Engineer: The target is a plasmid stabilization system protein from Deinococci: MAYTLAISKRVGKDMAGLPKEARERIIEKLKELANEPFAPGTIKLKGEASYRVRVGDYRIVFDVDTKTQTITVLAVGDRKDIYKR

The starting binder is a nanobody, with both chains numbered sequentially: QVQLQESGGGLVAAGGSLRLSCAASGNTFSGFIVGWYRQAPGKERELVASITSGGSTNYADSVKGRFTISRDNAKNTVYLAMASLKPEDTAVYYCAAKINILDDGGAMTSPLVIYWGQGTQVTVSS

Here is the predicted structure of the unmutated complex.
Amino acid sequence: MAYTLAISKRVGKDMAGLPKEARERIIEKLKELANEPFAPGTIKLKGEASYRVRVGDYRIVFDVDTKTQTITVLAVGDRKDIYKR
Amino acid sequence: QVQLQESGGGLVAAGGSLRLSCAASGNTFSGFIVGWYRQAPGKERELVASITSGGSTNYADSVKGRFTISRDNAKNTVYLAMASLKPEDTAVYYCAAKINILDDGGAMTSPLVIYWGQGTQVTVSS
């Protein structure tokens, strides 16, 4: 285990608005990313310094800072909503 | 399901020592910052110490030099070693697993606590 998780204020608010079960599944995925951010299922976003994974109908967008060993969650949302930003 | 269990509290004479443990199952602490908080009767809950996944620590001024937070990844356990205890250290101590929240400038703000423990009483007699 090498990475520490951080989230933006927006992500914190968005997660608080999710159904309990969805939030728990997202938290479990975040714990997996902290151990292995580049495991199968992680997709690098073209032209950006960020990555994406799927959790059911939701997507998590995050960056990885290998110098500080930090994963910052930039967005969490339904696939149709996450790309409106 | 994740559950944090504190242990190691009790009654101790002033000047004495205690070691609190916060145990969790599975990968519960992966990626989280773990903090020890305390709440004395009639007071607000306050952060005592925290430790990141990478082992970086932070302490409240009131406990620096007397308390040490550590983590044992193999046992999935975080410890608070308390030495030179004072009556004012009397409180219920809580373990918490948390994620830092960053503001628009990237500065840390109040964290999001994901899991709280149930608390363990520490009583320091004079």
């Amino acid at each position: 285990m090498a990475y520490t998780l951080a989230i933006s204020k927006r992500v914190g608010k968005d997660m608080a608005g999710l159904p309990k079960e969805a939030r728990e599944r997202i938290i479990e995925k975040l714990k997996e990313l902290a151990n292995e951010p580049f495991a199968p299922g992680t997709i690098k976003l073209k032209g950006e310094a960020s990555y994406r994974v799927r959790v059911g109908d939701y997507r998590i967008v995050f960056d990885v800072d290998t110098k500080t060993q930090t994963i910052t969650v930039l967005a969490v949302g339904d696939r149709k909503d996450i790309y409106k930003r | 399901q994740v559950q944090l269990q504190e242990s190691g509290g009790g009654l101790v004479a002033a000047g004495g020592s205690l070691r609190l443990s916060c145990a969790a199952s599975g990968n519960t602490f992966s990626g989280f910052i773990v903090g020890w908080y305390r709440q004395a009767p009639g007071k607000e809950r306050e952060l005592v110490a925290s430790i990141t996944s990478g082992g970086s620590t932070n302490y409240a001024d009131s406990v620096k030099g007397r308390f040490t937070i550590s983590r044992d990844n193999a046992k999935n356990t975080v410890y608070l070693a308390m030495a030179s205890l004072k009556p004012e250290d009397t409180a219920v101590y809580y373990c918490a697993a948390k994620i830092n929240i960053l503001d628009d400038g990237g500065a840390m703000t109040s964290p999001l606590v994901i899991y709280w423990g149930q608390g363990t009483q520490v009583t320091v007699s004079s």

Analyst: Every structure and effect here is predicted, and none is measured.

Engineer: Does S30I/S53T/N100W enhance binding?

Analyst: No, it greatly reduces predicted binding. Binder Ile30 lies against target Ala2, Ala34 and Asn35 but loses serine's hydrogen bond to Asn35. The tryptophan adds contact with target Ala6, while binder positions 33 and 53 loosen from target Thr4. No single replacement can be blamed.

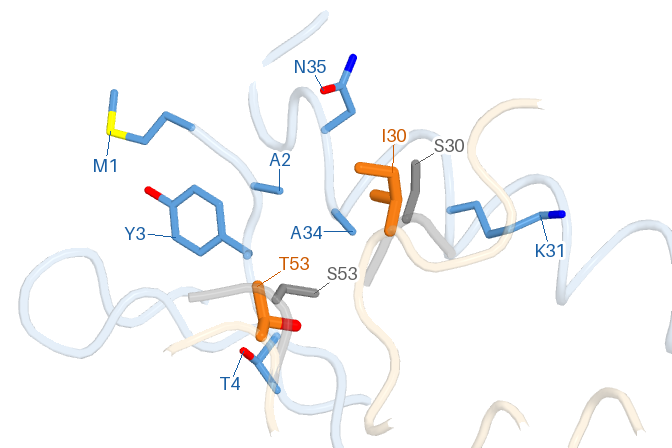
S30I/S53T near target Thr4, Ala34 and Asn35, with old side chains gray, new ones orange and target residues blue. These views use one predicted model apiece and draw its polar contacts as dashes; the text goes by what most predictions agree on, which may be fewer bonds.

Engineer: How does S30I/T109V compare with the parent?

Analyst: It probably outperforms it and becomes the parent. In CDR1, Ile30 trades a hydrogen bond for packing against target Ala34 and Asn35. In CDR3, Val109 rests on target Lys9, which threonine only grazed. Both may suit the nonpolar parts of those side chains.

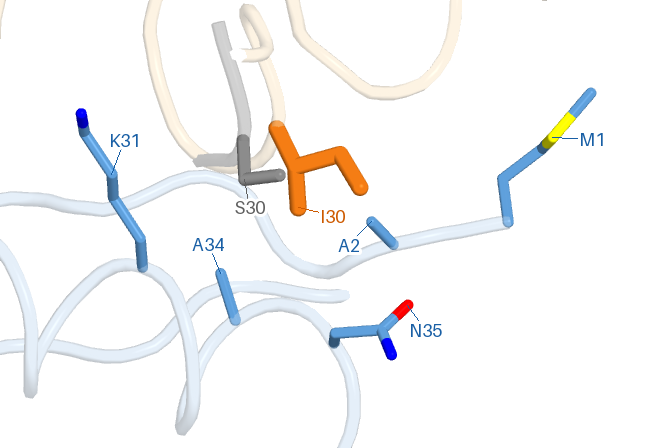
S30I beside target Lys31, Ala34 and Asn35.

Engineer: Is binding lost with N100M/I101L?

Analyst: Yes, predicted binding declines sharply. Binder Met100 adds a backbone hydrogen bond to target Leu5, and the leucine keeps isoleucine's contacts with target Ile7 and Lys9. Binder Ile114 leaves target Ile27, but the contacts hardly explain so large a drop.

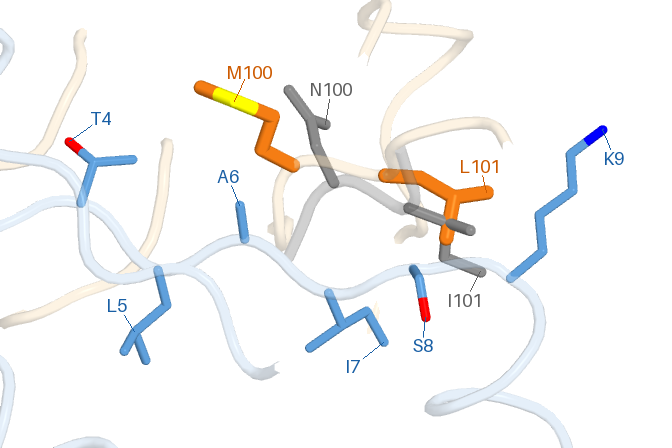
N100M/I101L along target Leu5 through Lys9.

Engineer: Does I30S/I99P improve binding?

Analyst: No, modelled binding is far weaker, with no reliable placement on the target. In the parent, CDR3's Ile99 covers target Leu5, Ala6 and Ile7. Proline may lose that packing and distort the neighbouring backbone pairing, whereas the serine merely restores the starting residue.

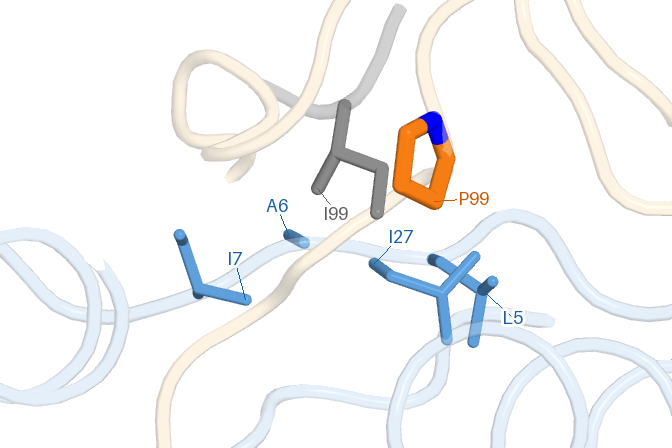
I99P overlaid on the parent's pose, near target Leu5, Ala6 and Ile7.

Engineer: Evaluate S53F/D103Q against the parent.

Analyst: It probably underperforms badly, and its position is uncertain. The parent's CDR2 Ser53 sits against target Thr4, where phenylalanine may be too bulky. Binder Asp103 only brushes target Lys9, but glutamine could remove a helpful charge attraction.

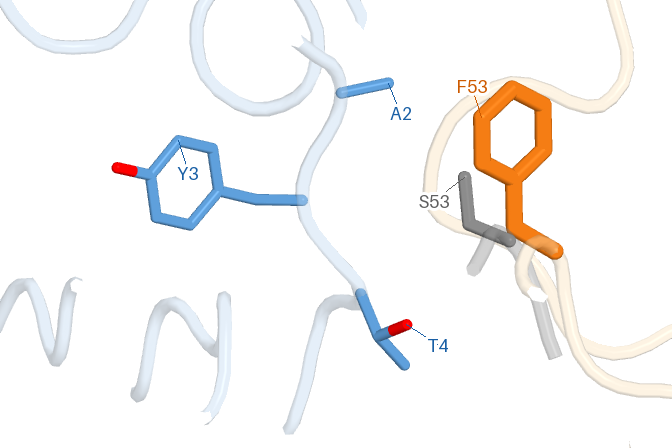
S53F beside target Ala2, Tyr3 and Thr4.

Engineer: Is binding lost with S53A/I99L/Y115A?

Analyst: Yes, expected binding falls steeply, leaving no dependable complex. The alanines remove a hydroxyl near target Thr4 and binder Tyr115's hydrogen bond to target Lys31. Leucine branches differently from isoleucine and may fit the target strand less well.

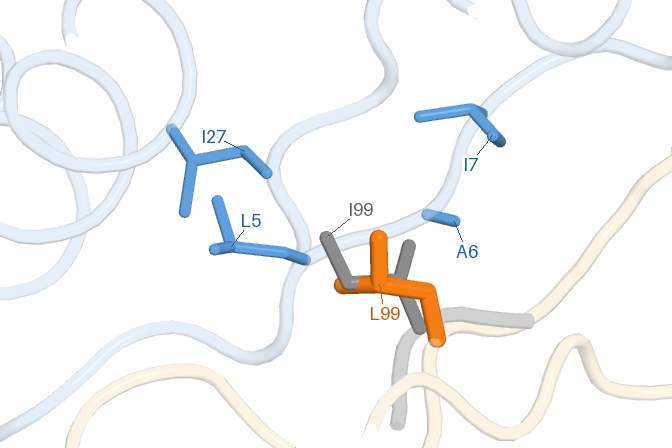
I99L near target Leu5, Ile7 and Ile27.

Engineer: Does F32R/T52D enhance binding?

Analyst: No, predicted binding is much reduced, with no clear docking. In the parent, binder Phe32 leans on target Lys31 and binder Thr52 skims target Thr4. Arginine may repel that lysine, and aspartate may be costly to shield from water.

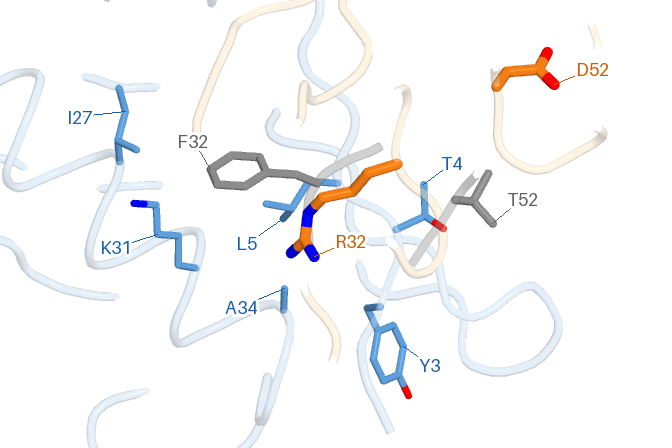
F32R/T52D near target Thr4, Leu5 and Lys31.

Engineer: How does L102Q/L112F fare against the parent?

Analyst: It probably does far worse, and no trustworthy arrangement emerges. The parent's CDR3 Leu102 covers target Ala6 while its backbone pairs with target Ile7 and Lys9, so polar glutamine could weaken that patch. The parent's Leu112 only grazes target Ile7. This step cannot separate the two effects.

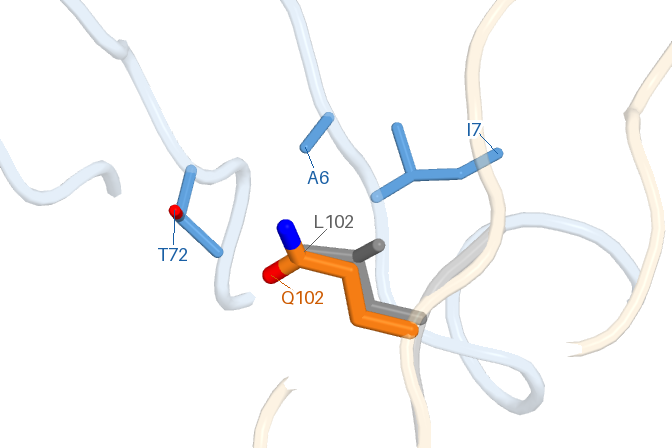
L102Q beside target Ala6, Ile7 and Thr72.

Engineer: Is binding lost with F32Y/Y115H?

Analyst: Yes, computed binding declines greatly, and the placement is unresolved. Both original binder residues engage target Lys31, Phe32 by packing and Tyr115 by a hydrogen bond. An added hydroxyl may fit poorly at the first, and histidine may be too short at the second.

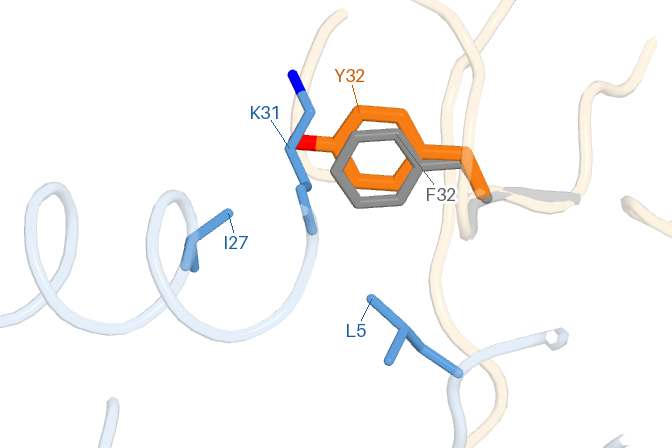
F32Y near target Leu5, Ile27 and Lys31.

Engineer: Does F32L/I99P strengthen binding?

Analyst: No, predicted binding is far weaker, without a settled pose. The binder gives up an aromatic ring against target Lys31 and an isoleucine against the target strand. Both steps containing I99P fare badly, which casts suspicion on proline without isolating it.

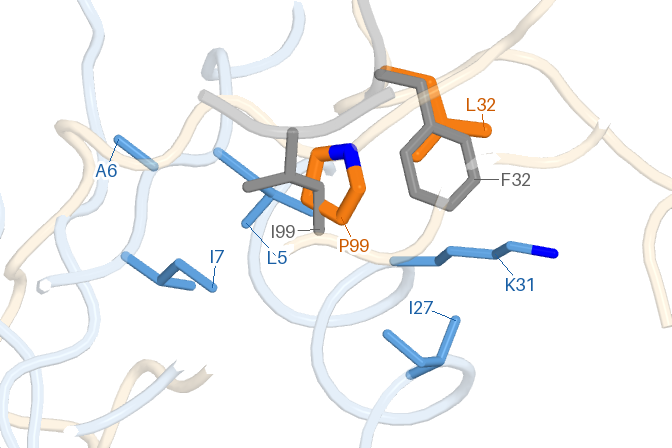
F32L/I99P overlaid on the parent's pose, near target Leu5, Ile7 and Lys31.

Engineer: Evaluate G54S/Y115F against the parent.

Analyst: It probably underperforms by a wide margin, with no reliable geometry. Phenylalanine lacks the hydroxyl that lets binder Tyr115 bond to target Lys31. CDR2's Gly54 lightly touches target Met1, Ala2 and Thr4 in the parent, and serine may crowd or strain that turn.

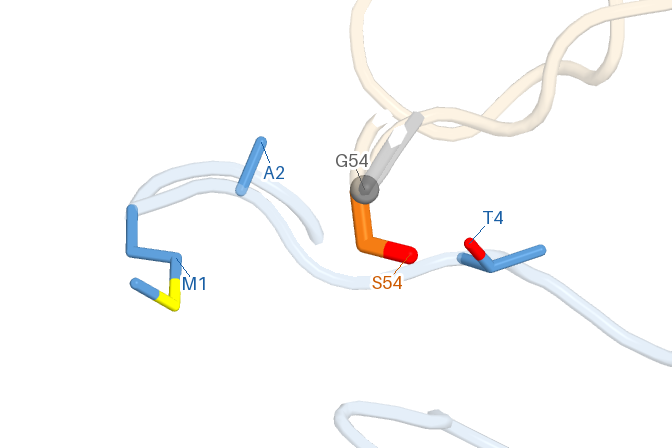
G54S beside target Met1, Ala2 and Thr4.

Engineer: Is binding lost with F32L/A107R?

Analyst: No, a gain is predicted, and this becomes the parent. Binder Leu32 gives up the ring's packing on target Lys31 and just brushes target Leu5. The backbones of binder Asn27 and Thr28 now bond to that lysine, replacing an Asn27 side-chain bond, while binder Ile30 leaves target Ala34. The smaller leucine may let CDR1 resettle. Binder position 107 has no lasting contact before or after, though arginine could contribute indirectly.

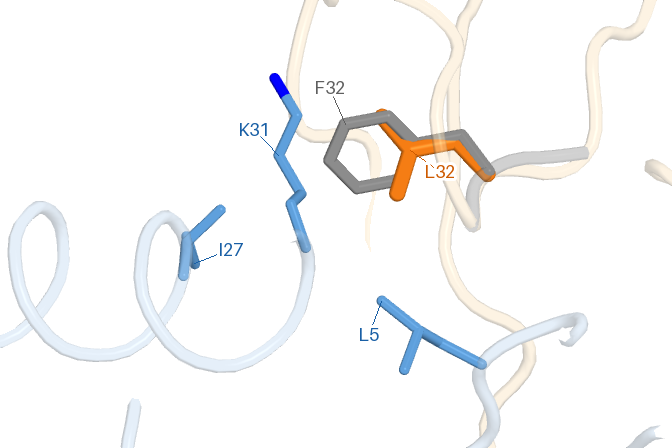
F32L near target Leu5, Ile27 and Lys31.

Engineer: Does I30V/G31A enhance binding?

Analyst: No, it sharply reduces modelled binding. Binder Val30 keeps contact with target Lys31 but no longer reaches target Asn35. Binder Ala31 retains glycine's backbone bond to target Leu5 and adds packing there, yet binder Tyr115 loses its bond to target Lys31. Either the shorter side chain or the added methyl might shift the fit.

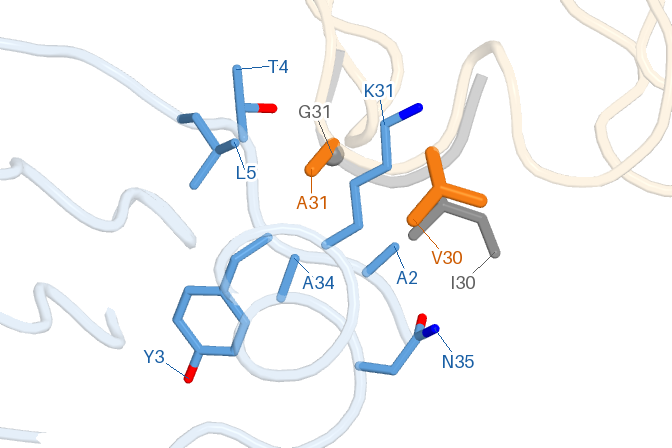
I30V/G31A near target Leu5, Lys31 and Asn35.

Engineer: How does N27W/I101K/L112E compare with the parent?

Analyst: It probably falls far below it, with no convincing docked position. Binder Ile101 and Leu112 both lie against target Ile7 in the parent, a nonpolar surface that likely disfavors charges. Tryptophan might also disturb the backbone bond from binder position 27 to target Lys31.

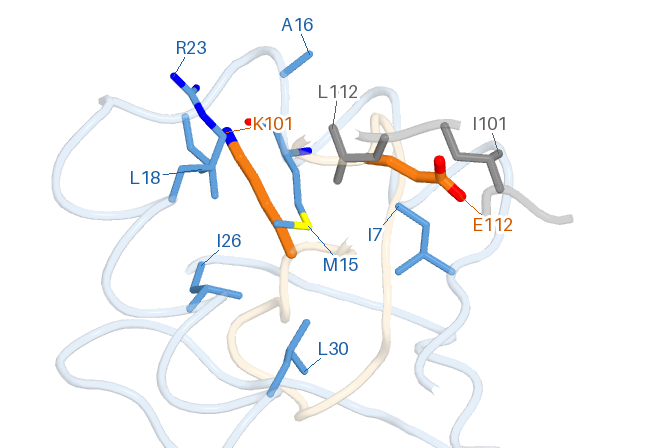
I101K/L112E overlaid on the parent's pose, near target Ile7, Met15 and Arg23.

Engineer: Is binding lost with G31K/Y115R?

Analyst: Yes, predicted binding drops heavily, and the complex is poorly defined. Binder Gly31 pairs closely with the backbone of target Leu5, probably leaving little room for lysine. Arginine replaces a hydrogen-bond partner of target Lys31 with a potentially repulsive charge.

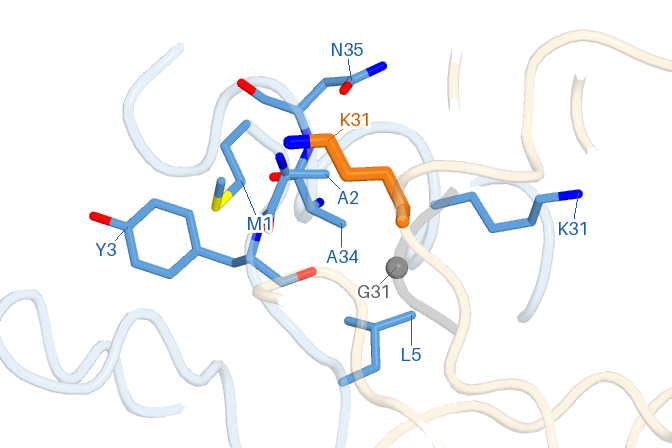
G31K overlaid on the parent's pose, near target Tyr3, Leu5 and Ala34.

Engineer: Does I33T/M108Y/L112F enhance binding?

Analyst: Yes, it enhances predicted binding, and all three are kept. Where leucine met only target Ile7, binder Phe112 also reaches Gly12, Met15 and Ala16 on a target helix, a nonpolar patch suited to a broad ring. Binder Thr33 makes less contact with target Thr4 than isoleucine did, while binder Ser53 packs there and bonds to target Ala2's backbone. Binder Leu32 gains contact with target Lys31, and binder Leu102 loses its backbone bond to target Lys9. Neither residue at binder position 108 holds a steady contact. The ring is a plausible contributor, but L112F also appears in the unfavorable step with L102Q and is never tried alone.

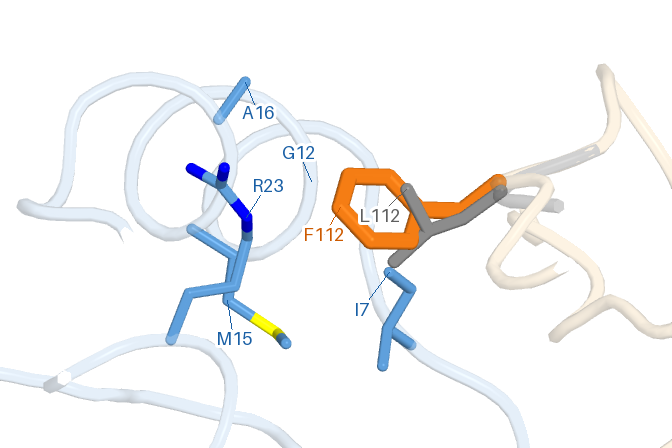
L112F beside target Ile7, Gly12, Met15 and Ala16.

Engineer: Which design is best overall?

Analyst: The one carrying S30I/F32L/I33T/A107R/M108Y/T109V/L112F, predicted to bind far better than the start: QVQLQESGGGLVAAGGSLRLSCAASGNTFIGLTVGWYRQAPGKERELVASITSGGSTNYADSVKGRFTISRDNAKNTVYLAMASLKPEDTAVYYCAAKINILDDGGRYVSPFVIYWGQGTQVTVSS

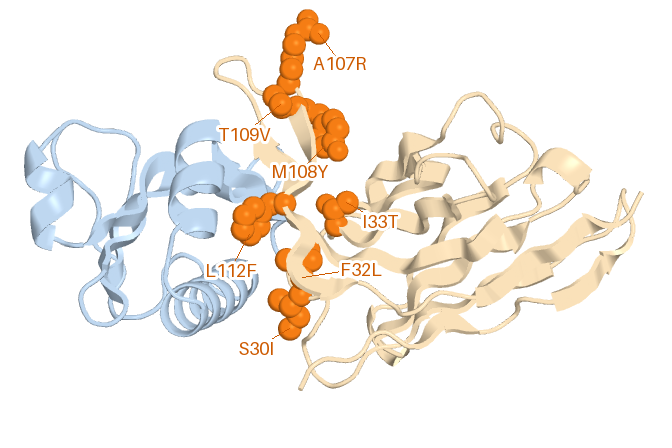
The whole final complex, with the target pale blue, the binder pale orange and side chains that differ from the start as orange spheres.

Engineer: What does this target want from a binder?

Analyst: The predictions favor backbone pairing with its strand, from binder Gly31 to target Leu5 and from binder Asn100 and Leu102 to target Ile7. Nonpolar binder side chains surround that pairing: Ile99, Ile101 and Leu102 along the strand, Val109 on target Lys9, and aromatic Phe112 toward target Met15. Along the helix bearing target Ile27, Lys31 and Asn35, they favor aliphatic binder residues at 30, 32 and 114, with hydrogen bonds from Tyr115 and the CDR1 backbone. Small, neutral residues at binder positions 52 to 54 suit target Thr4.

They disfavor variants with proline at binder position 99, anything larger than glycine at 31, more bulk at 53, charged or polar residues at 32, 101, 102 or 112, or a replacement for Tyr115. Because every step combines replacements, each of these preferences remains an inference.